Scientist: How does a nanobody grip a surface where charged side chains sit among greasy ones, spread over helices and a loop? The target is a transmembrane protein from Planctomycetia, possibly just one domain.

Target: MSQRTADEILDASYLEVRAKVLELAAVLDRLDRAPGGKDPSPRRDQLTHAMEMLLAEDPDRAAKVQHWFSRQYDPDWKTNLGVGTPSSK

Starting nanobody: EVQLVESGGGLVQPGGSLRLSCAASGFFFGVYYMYWVRQAPGKGLEWVSEIDRGGDDTKYPQSVRGRFTISRDNAKNTLYLQMNSLRPEDTAVYYCAKPDPGADTPEITEATIVRGQGTLVTVSS

A model of the two together, with the target as the first chain:
């Protein structure tokens, strides 16, 4: 019945979330140092956008991020952006 | 949300110079590669310059190499293009562009970038 306070949620989750942040940092560092890491990367841009969504003051972040990654496979999404038609008006 | 506002275009004589600016807002400017692209009348988009996130690595096609210089100021959320030794074939609308995070390929096309309204550069005597 009782709703947890923000402090109670943080007490339960802080170390777990901190570990995930460190894992992301380590992957980004490996990407920066890898051959090709200084080249443009659509998949890295997809992850960057998702991380921007986490920092926004916008509710329902988990659902929105899940929807963001699902959009990569929607063929109607590509048609709406004009993908594959360089001369689209 | 995402806004890219280009400025600095105009009429210039062959051999002249212009400096274009692009004010960015609505996204974290410093974590994306940025581009300049241009579109001459009746033609498709042409990639003109690329700069990495920190401003350290720049790339140009052969048509502008040695004449154009891309730069950025991440503290001001601003992208620049210095254009020197301008030629009539540089006449185009110039666009500031960021990667569309929904794109599947790094190729620079209308479908893979988000661009502003553009600024017209006319090079003519």
């Amino acid at each position: 019945m009782s709703q947890r306070t923000a402090d109670e949620i943080l007490d339960a989750s802080y170390l777990e979330v901190r570990a995930k942040v460190l894992e992301l940092a380590a992957v980004l560092d490996r990407l920066d140092r890898a051959p090709g890491g200084k080249d443009p990367s659509p998949r890295r841009d997809q992850l960057t956008h998702a991380m921007e969504m986490l920092l926004a003051e916008d509710p329902d972040r988990a659902a929105k991020v899940q929807h963001w990654f699902s959009r990569q496979y929607d063929p109607d999404w590509k048609t709406n952006l004009g993908v594959g038609t360089p001369s689209s008006k | 949300e995402v806004q890219l506002v280009e400025s600095g275009g105009g009429l210039v004589q062959p051999g002249g110079s212009l400096r274009l600016s692009c004010a960015a807002s609505g996204f974290f400017f410093g974590v994306y590669y940025m581009y300049w692209v241009r579109q001459a009348p009746g033609k498709g988009l042409e990639w003109v310059s690329e700069i990495d996130r920190g401003g350290d690595d720049t790339k140009y096609p052969q048509s502008v190499r040695g004449r154009f210089t891309i730069s950025r100021d991440n503290a001001k959320n601003t992208l620049y293009l210095q254009m020197n030794s301008l030629r009539p074939e540089d006449t185009a609308v110039y666009y500031c562009a960021k990667p569309d995070p929904g794109a599947d390929t790094p190729e620079i096309t209308e479908a893979t970038i988000v661009r502003g309204q553009g600024t017209l550069v006319t090079v003519s005597s």

Colleague: It has to cover the greasy parts while leaving polar groups with partners. All structures and binding effects here are computed, not measured. Numbering runs sequentially along each chain, without an antibody scheme.

Scientist: Does changing the binder's phenylalanine 28 to isoleucine and valine 31 to serine make binding tighter or looser?

Colleague: Tighter, by prediction, so this becomes the current lead. The starting design has no reliable pose, whereas now Ile28 in CDR1 rests against target Glu52 and hydrogen-bonds to it through the backbone. Ser31 grazes target Thr48. Either change could be responsible.

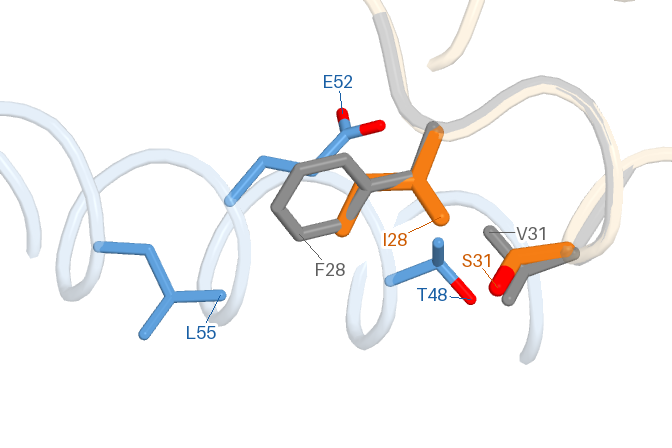
Phenylalanine 28 to isoleucine and valine 31 to serine near target Thr48 and Glu52, with the old binder overlaid on the new pose (old side chains gray, new orange, target blue). These views use one predicted model apiece and draw its polar contacts as dashes; the discussion ignores those that don't recur across predictions.

Scientist: What would you anticipate from aspartate 100 to tyrosine, proline 101 to lysine and alanine 111 to aspartate?

Colleague: A large predicted decline, with no dependable pose. Among these CDR3 residues, Pro101 lies against target His49 and Trp68, while the others only skim the surface. A flexible, charged lysine may be a poor substitute for that compact ring.

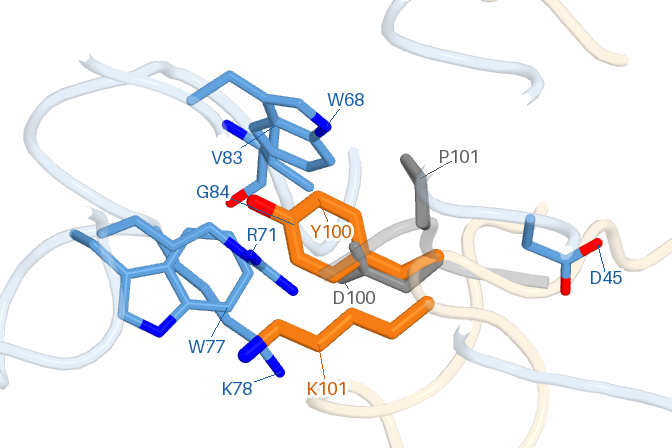
Proline 101 to lysine and aspartate 100 to tyrosine, overlaid on the earlier pose near target Trp68 and Val83.

Scientist: Before I order arginine 53 to tyrosine with aspartate 100 to lysine, does it hurt binding?

Colleague: Yes, predicted binding suffers badly, and the placement becomes uncertain. Arg53 in CDR2 sits near target Arg44, so removing its charge might ease repulsion. Any such relief seems outweighed by losing the arginine or reversing the charge at binder position 100.

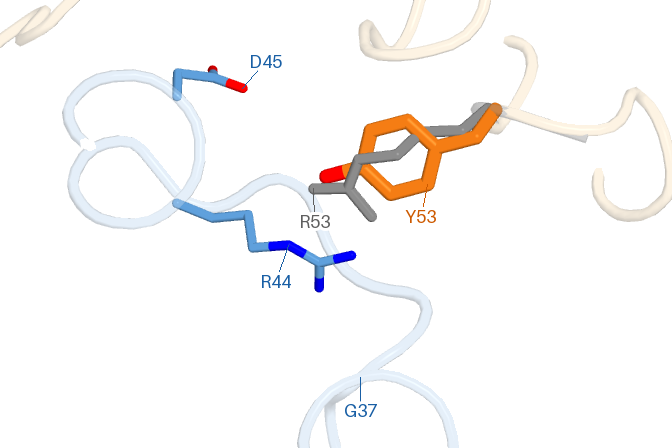
Arginine 53 to tyrosine, overlaid on the earlier pose near target Gly37 and Arg44.

Scientist: Should I prioritize tyrosine 32 to phenylalanine with arginine 53 to leucine?

Colleague: No, modelled binding falls sharply and no clear pose emerges. Binder Tyr32 lies along target Asp45, Thr48 and Glu52, hydrogen-bonding to the last. Phenylalanine lacks the hydroxyl for that bond, though losing Arg53 from the binder may also matter.

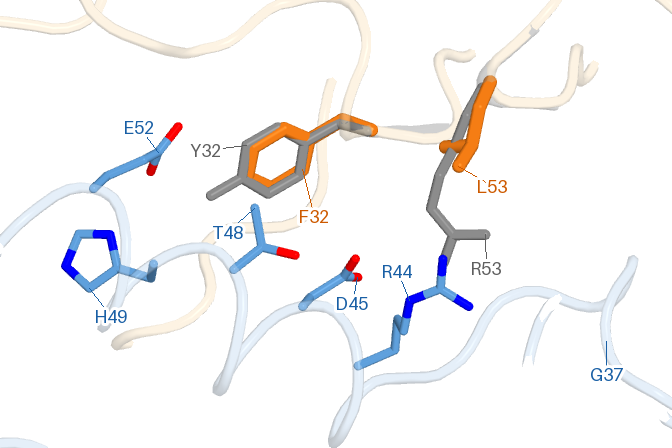
Tyrosine 32 to phenylalanine and arginine 53 to leucine, overlaid on the earlier pose near target Arg44 and Glu52.

Scientist: Is the mutant with isoleucine 28 to phenylalanine and tyrosine 33 to phenylalanine tighter or looser than the current lead?

Colleague: Tighter in the predictions, and both changes carry forward. The restored Phe28 keeps the contacts with target Glu52 and reaches Leu55, a natural hydrophobic partner. Phe33 gives up tyrosine's hydrogen bonds to the target backbone at Lys38 and Asp39, but adds packing against Lys38 to that on Asp39 and Pro40.

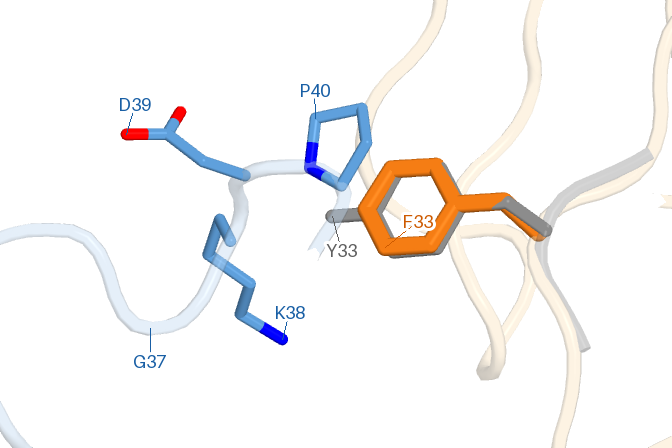
Tyrosine 33 to phenylalanine beside target Lys38, Asp39 and Pro40.

Scientist: What do you expect from arginine 53 to lysine and glycine 102 to aspartate?

Colleague: A decline in computed binding. Asp102 in CDR3 settles against target Trp68 and Trp77, but Lys53 loses the packing on target Arg44 while keeping the like charge. A salt bridge between binder Asp52 and target Lys38 also disappears. Those losses plausibly outweigh the gain.

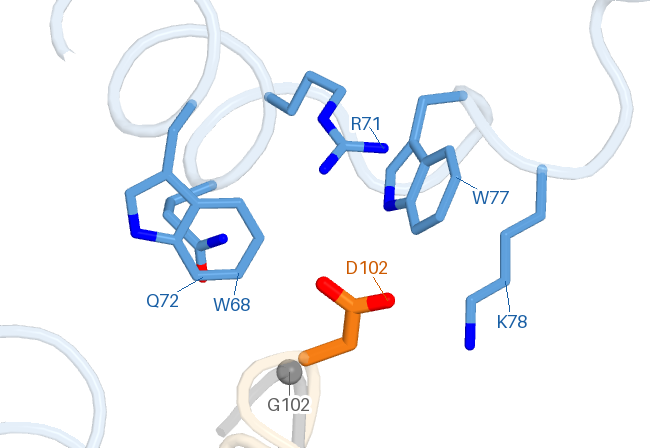
Glycine 102 to aspartate beside target Trp68 and Trp77.

Scientist: Would phenylalanine 28 to lysine with glutamate 50 to tyrosine hurt binding?

Colleague: Yes, severely, according to the prediction, which yields no trustworthy pose. Lysine probably cannot replace the ring lying against target Glu52 and Leu55. Binder Glu50 only brushes target Pro40, though a bulky tyrosine there could contribute.

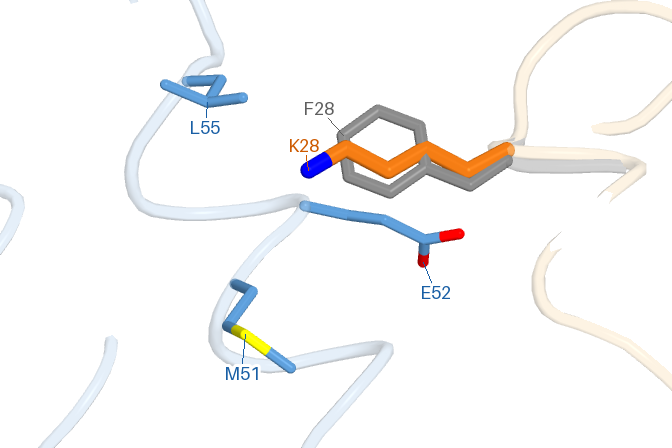
Phenylalanine 28 to lysine, overlaid on the earlier pose near target Glu52 and Leu55.

Scientist: Does a mutant with phenylalanine 33 to tryptophan, glutamate 50 to glycine and glycine 102 to lysine deserve priority?

Colleague: Yes, predicted binding rises, making it the current lead. Trp33 still covers the target loop from Lys38 to Pro40 and adds a hydrogen bond to the Lys38 backbone; unlike phenylalanine, its ring carries a donor. Lys102 leans on target Trp68, while Gly50 makes no lasting contact. The pose shifts, and binder Arg53 gains hydrogen bonds to the target backbone at Gly37 and Asp39. No single change can claim the credit.

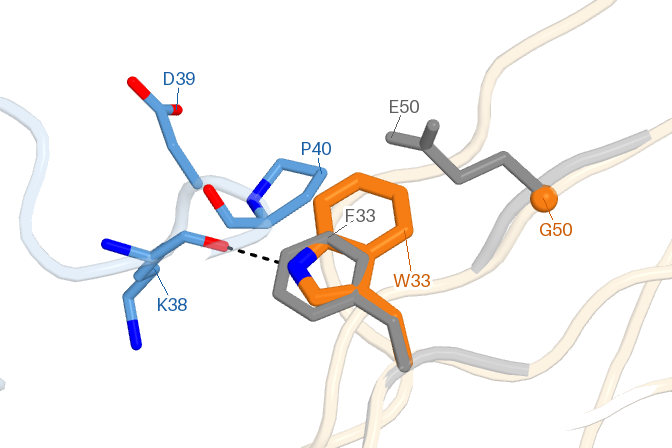
Phenylalanine 33 to tryptophan and glutamate 50 to glycine near target Lys38 and Pro40, with the old binder overlaid on the new pose.

Scientist: Tighter or looser with phenylalanine 27 to asparagine and proline 101 to tyrosine?

Colleague: Far looser, as modelled, without a convincing pose. Binder Phe27 hardly reaches target Glu52, although it might support CDR1's shape. Replacing Pro101 again removes the binder's ring against target His49 and Trp68, so its size or rigidity may matter.

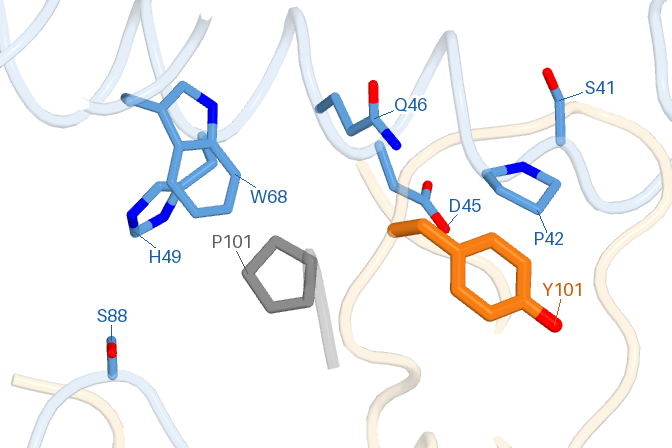
Proline 101 to tyrosine, overlaid on the earlier pose near target His49 and Trp68.

Scientist: What outcome would you anticipate for tryptophan 33 to tyrosine and lysine 102 to tyrosine?

Colleague: A predicted decline. Tyr102 stays on target Trp68 and hydrogen-bonds to Arg71, and the binder moves, bringing its Asp52 and Asp57 against target Lys38. But Tyr33 loses tryptophan's packing and hydrogen bond with that lysine, which may be worth more.

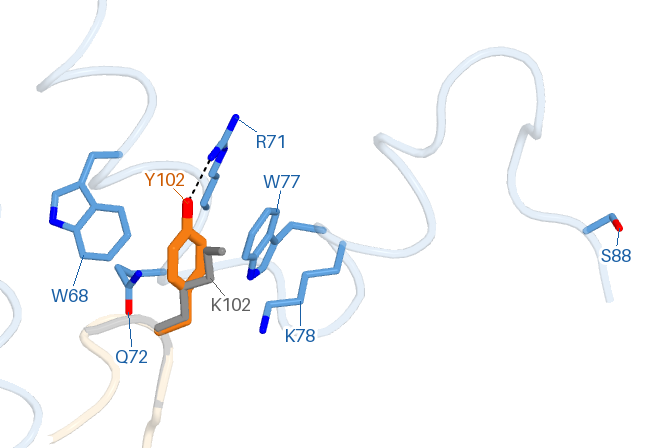
Lysine 102 to tyrosine beside target Trp68 and Arg71.

Scientist: Before aspartate 100 to glutamate with lysine 102 to valine goes on the order sheet, does it cost any binding?

Colleague: Yes, computed binding suffers. In an altered pose, the shorter Val102 only grazes target Trp68 and Gln72, so reduced packing may contribute. Neither acid at binder position 100 holds a steady contact.

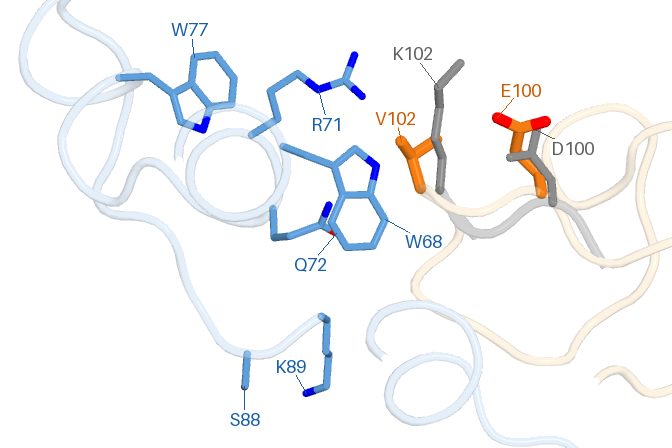
Lysine 102 to valine and aspartate 100 to glutamate, with target Trp68 and Gln72.

Scientist: Should I prioritize tryptophan 33 to methionine, aspartate 100 to threonine and aspartate 104 to serine?

Colleague: No, predicted binding falls steeply. Met33 still covers the target loop but loses the hydrogen bond to Lys38. As the binder repositions, its Asp52 and Asp57 meet target Lys38, but its Arg53 loses the bond to target Asp39. Binder positions 100 and 104 make little or no contact either way, leaving their role unclear.

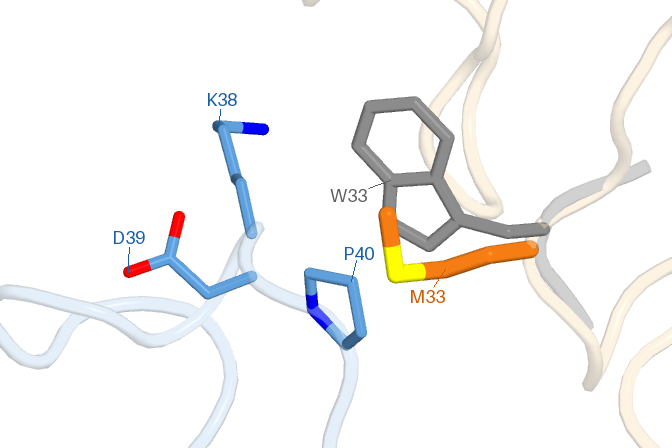
Tryptophan 33 to methionine beside target Lys38, Asp39 and Pro40.

Scientist: Is binding tighter or looser with phenylalanine 27 to arginine, tyrosine 35 to phenylalanine and arginine 53 to glycine?

Colleague: Much looser by prediction, with the pose unresolved. Glycine cannot reproduce arginine's hydrogen bonds to target Gly37 and Asp39 or its packing against Arg44. That is a plausible cause, since binder Phe27 and Tyr35 scarcely meet the target.

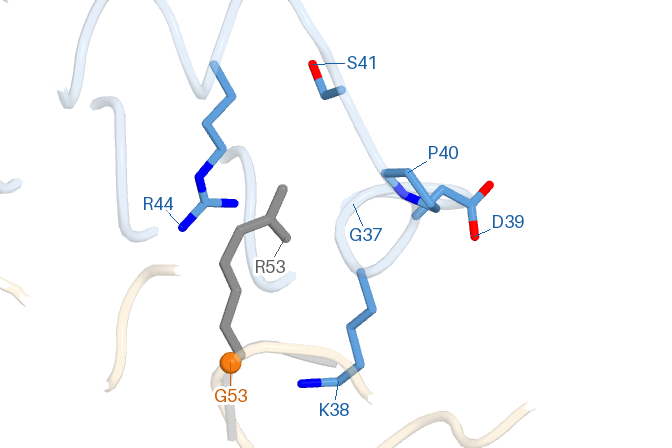
Arginine 53 to glycine, overlaid on the earlier pose near target Gly37, Asp39 and Arg44.

Scientist: What would serine 31 to valine with aspartate 100 to serine do?

Colleague: Bring a large decline in modelled binding. Val31 presses against target Thr48, the pose moves, and binder Ala103 gains a backbone hydrogen bond to target Gln46. Meanwhile binder Lys102 comes off target Trp68. Ser100 makes no steady contact, but the aspartate may have helped shape CDR3.

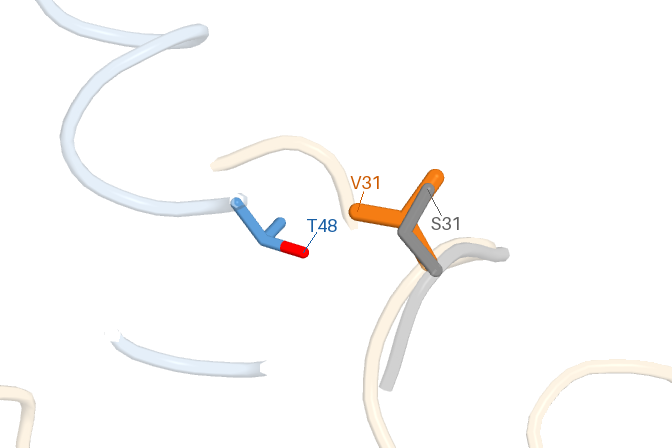
Serine 31 to valine beside target Thr48.

Scientist: Is there any harm in phenylalanine 28 to arginine, lysine 102 to valine and threonine 105 to phenylalanine?

Colleague: Yes, predicted binding suffers greatly. Arg28 holds on to target Glu52 but loses Met51 and Leu55, both covered by phenylalanine in the current lead. In the shifted pose, Val102 meets target Trp68 and Trp77, binder Ala103 bonds to target Gln46, and Phe105 merely skims target Pro40. The lost hydrophobic packing may dominate.

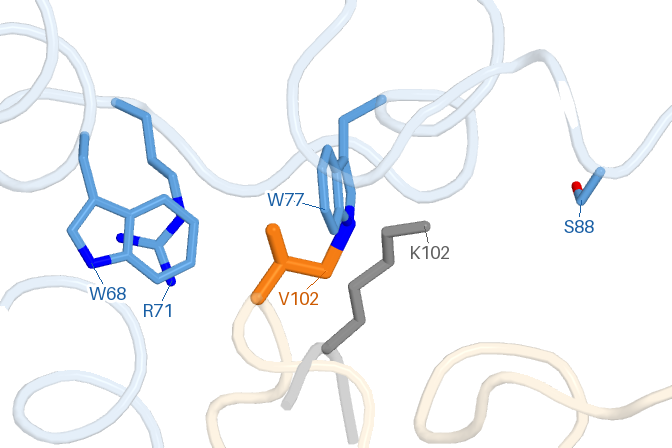
Lysine 102 to valine beside target Trp68 and Trp77.

Scientist: Would you prioritize serine 31 to valine, tryptophan 33 to phenylalanine and lysine 102 to tyrosine?

Colleague: No, computed binding drops a long way. Val31 gains packing on target Thr48, and Tyr102 bonds to target Arg71. However, the binder shifts, and its residues 33 and 53 lose their hydrogen bonds to the target loop's backbone. The new contacts apparently cannot compensate.

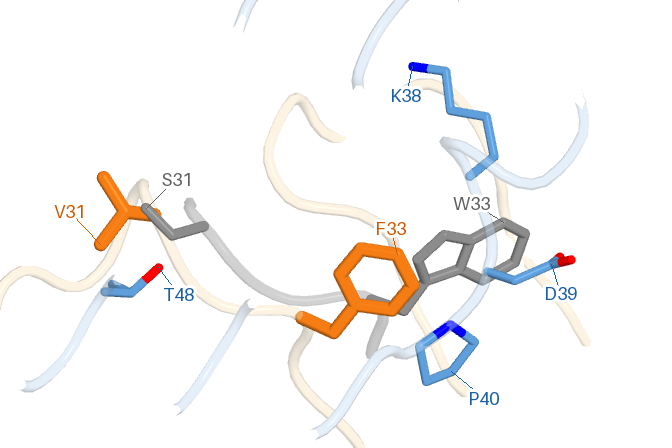
Tryptophan 33 to phenylalanine and serine 31 to valine, with target Lys38, Pro40 and Thr48.

Scientist: Does aspartate 52 to proline with lysine 102 to aspartate give a tighter or looser binder?

Colleague: Looser, the prediction says. Asp102 trades packing on target Trp68 for a salt bridge with Arg71. Pro52, like the aspartate, just brushes target Lys38, but the pose changes and its neighbor Arg53 loses the bond to target Asp39. Proline may distort CDR2.

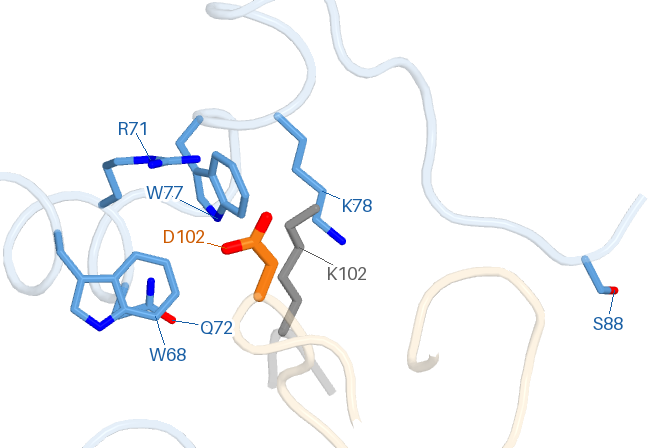
Lysine 102 to aspartate beside target Trp68 and Arg71.

Scientist: What do you anticipate from phenylalanine 28 to asparagine and lysine 102 to tryptophan?

Colleague: A steep predicted decline. The binder resettles with Trp102 spread across target Trp68, Arg71 and Trp77. Small, polar Asn28 keeps the contacts with target Glu52 but leaves Met51 and Leu55, again suggesting that this patch needs hydrophobic cover.

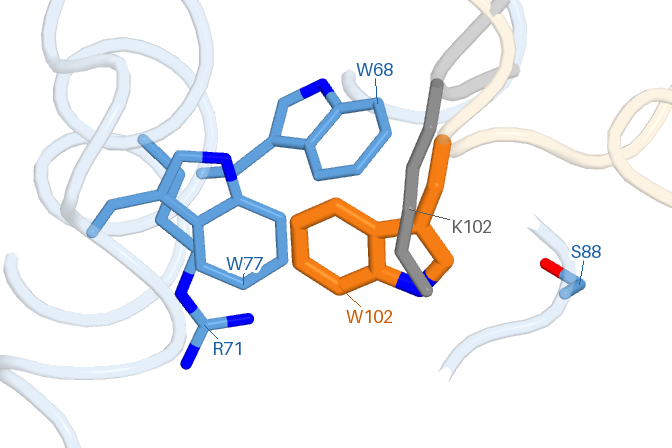
Lysine 102 to tryptophan beside target Trp68, Arg71 and Trp77.

Scientist: Which design comes out best overall?

Colleague: The one carrying valine 31 to serine, tyrosine 33 to tryptophan, glutamate 50 to glycine and glycine 102 to lysine. It is predicted to bind far better than the start, with moderate confidence in its interface.

Its sequence: EVQLVESGGGLVQPGGSLRLSCAASGFFFGSYWMYWVRQAPGKGLEWVSGIDRGGDDTKYPQSVRGRFTISRDNAKNTLYLQMNSLRPEDTAVYYCAKPDPKADTPEITEATIVRGQGTLVTVSS

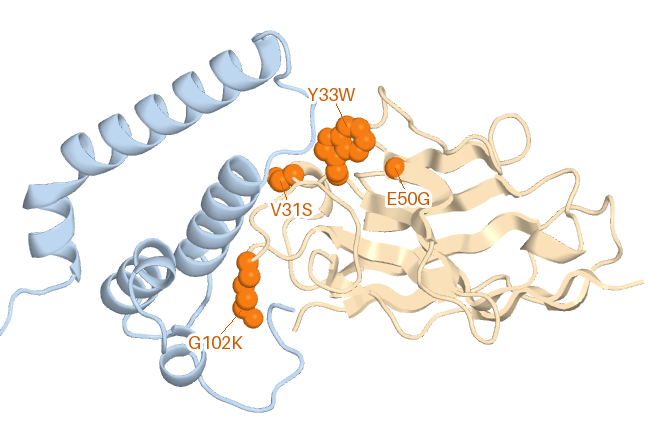
The final complex, with the target pale blue, the binder pale orange and side chains that differ from the start as orange spheres.

Scientist: So what does this target want from a binder?

Colleague: The predictions favor aromatics in CDR1: Phe28 over target Met51 and Leu55, Tyr32 hydrogen-bonding to target Glu52, and Trp33 covering and bonding to the loop at target Lys38. They favor binder Arg53 bonding to that loop's backbone, despite target Arg44 nearby. In CDR3, Pro99, Pro101 and Pro106 supply compact rings against the helical surface, and Lys102 lies against target Trp68.

They also favor keeping the binder's small Ser31 and its Asp100, although contacts don't explain the latter. Because changes come in groups, each preference is an inference. On that basis, avoid polar or charged residues at binder position 28, replacing its Arg53 or Pro101, and accepting extra contacts at position 102 in exchange for the hydrophobic patch or the loop's hydrogen bonds.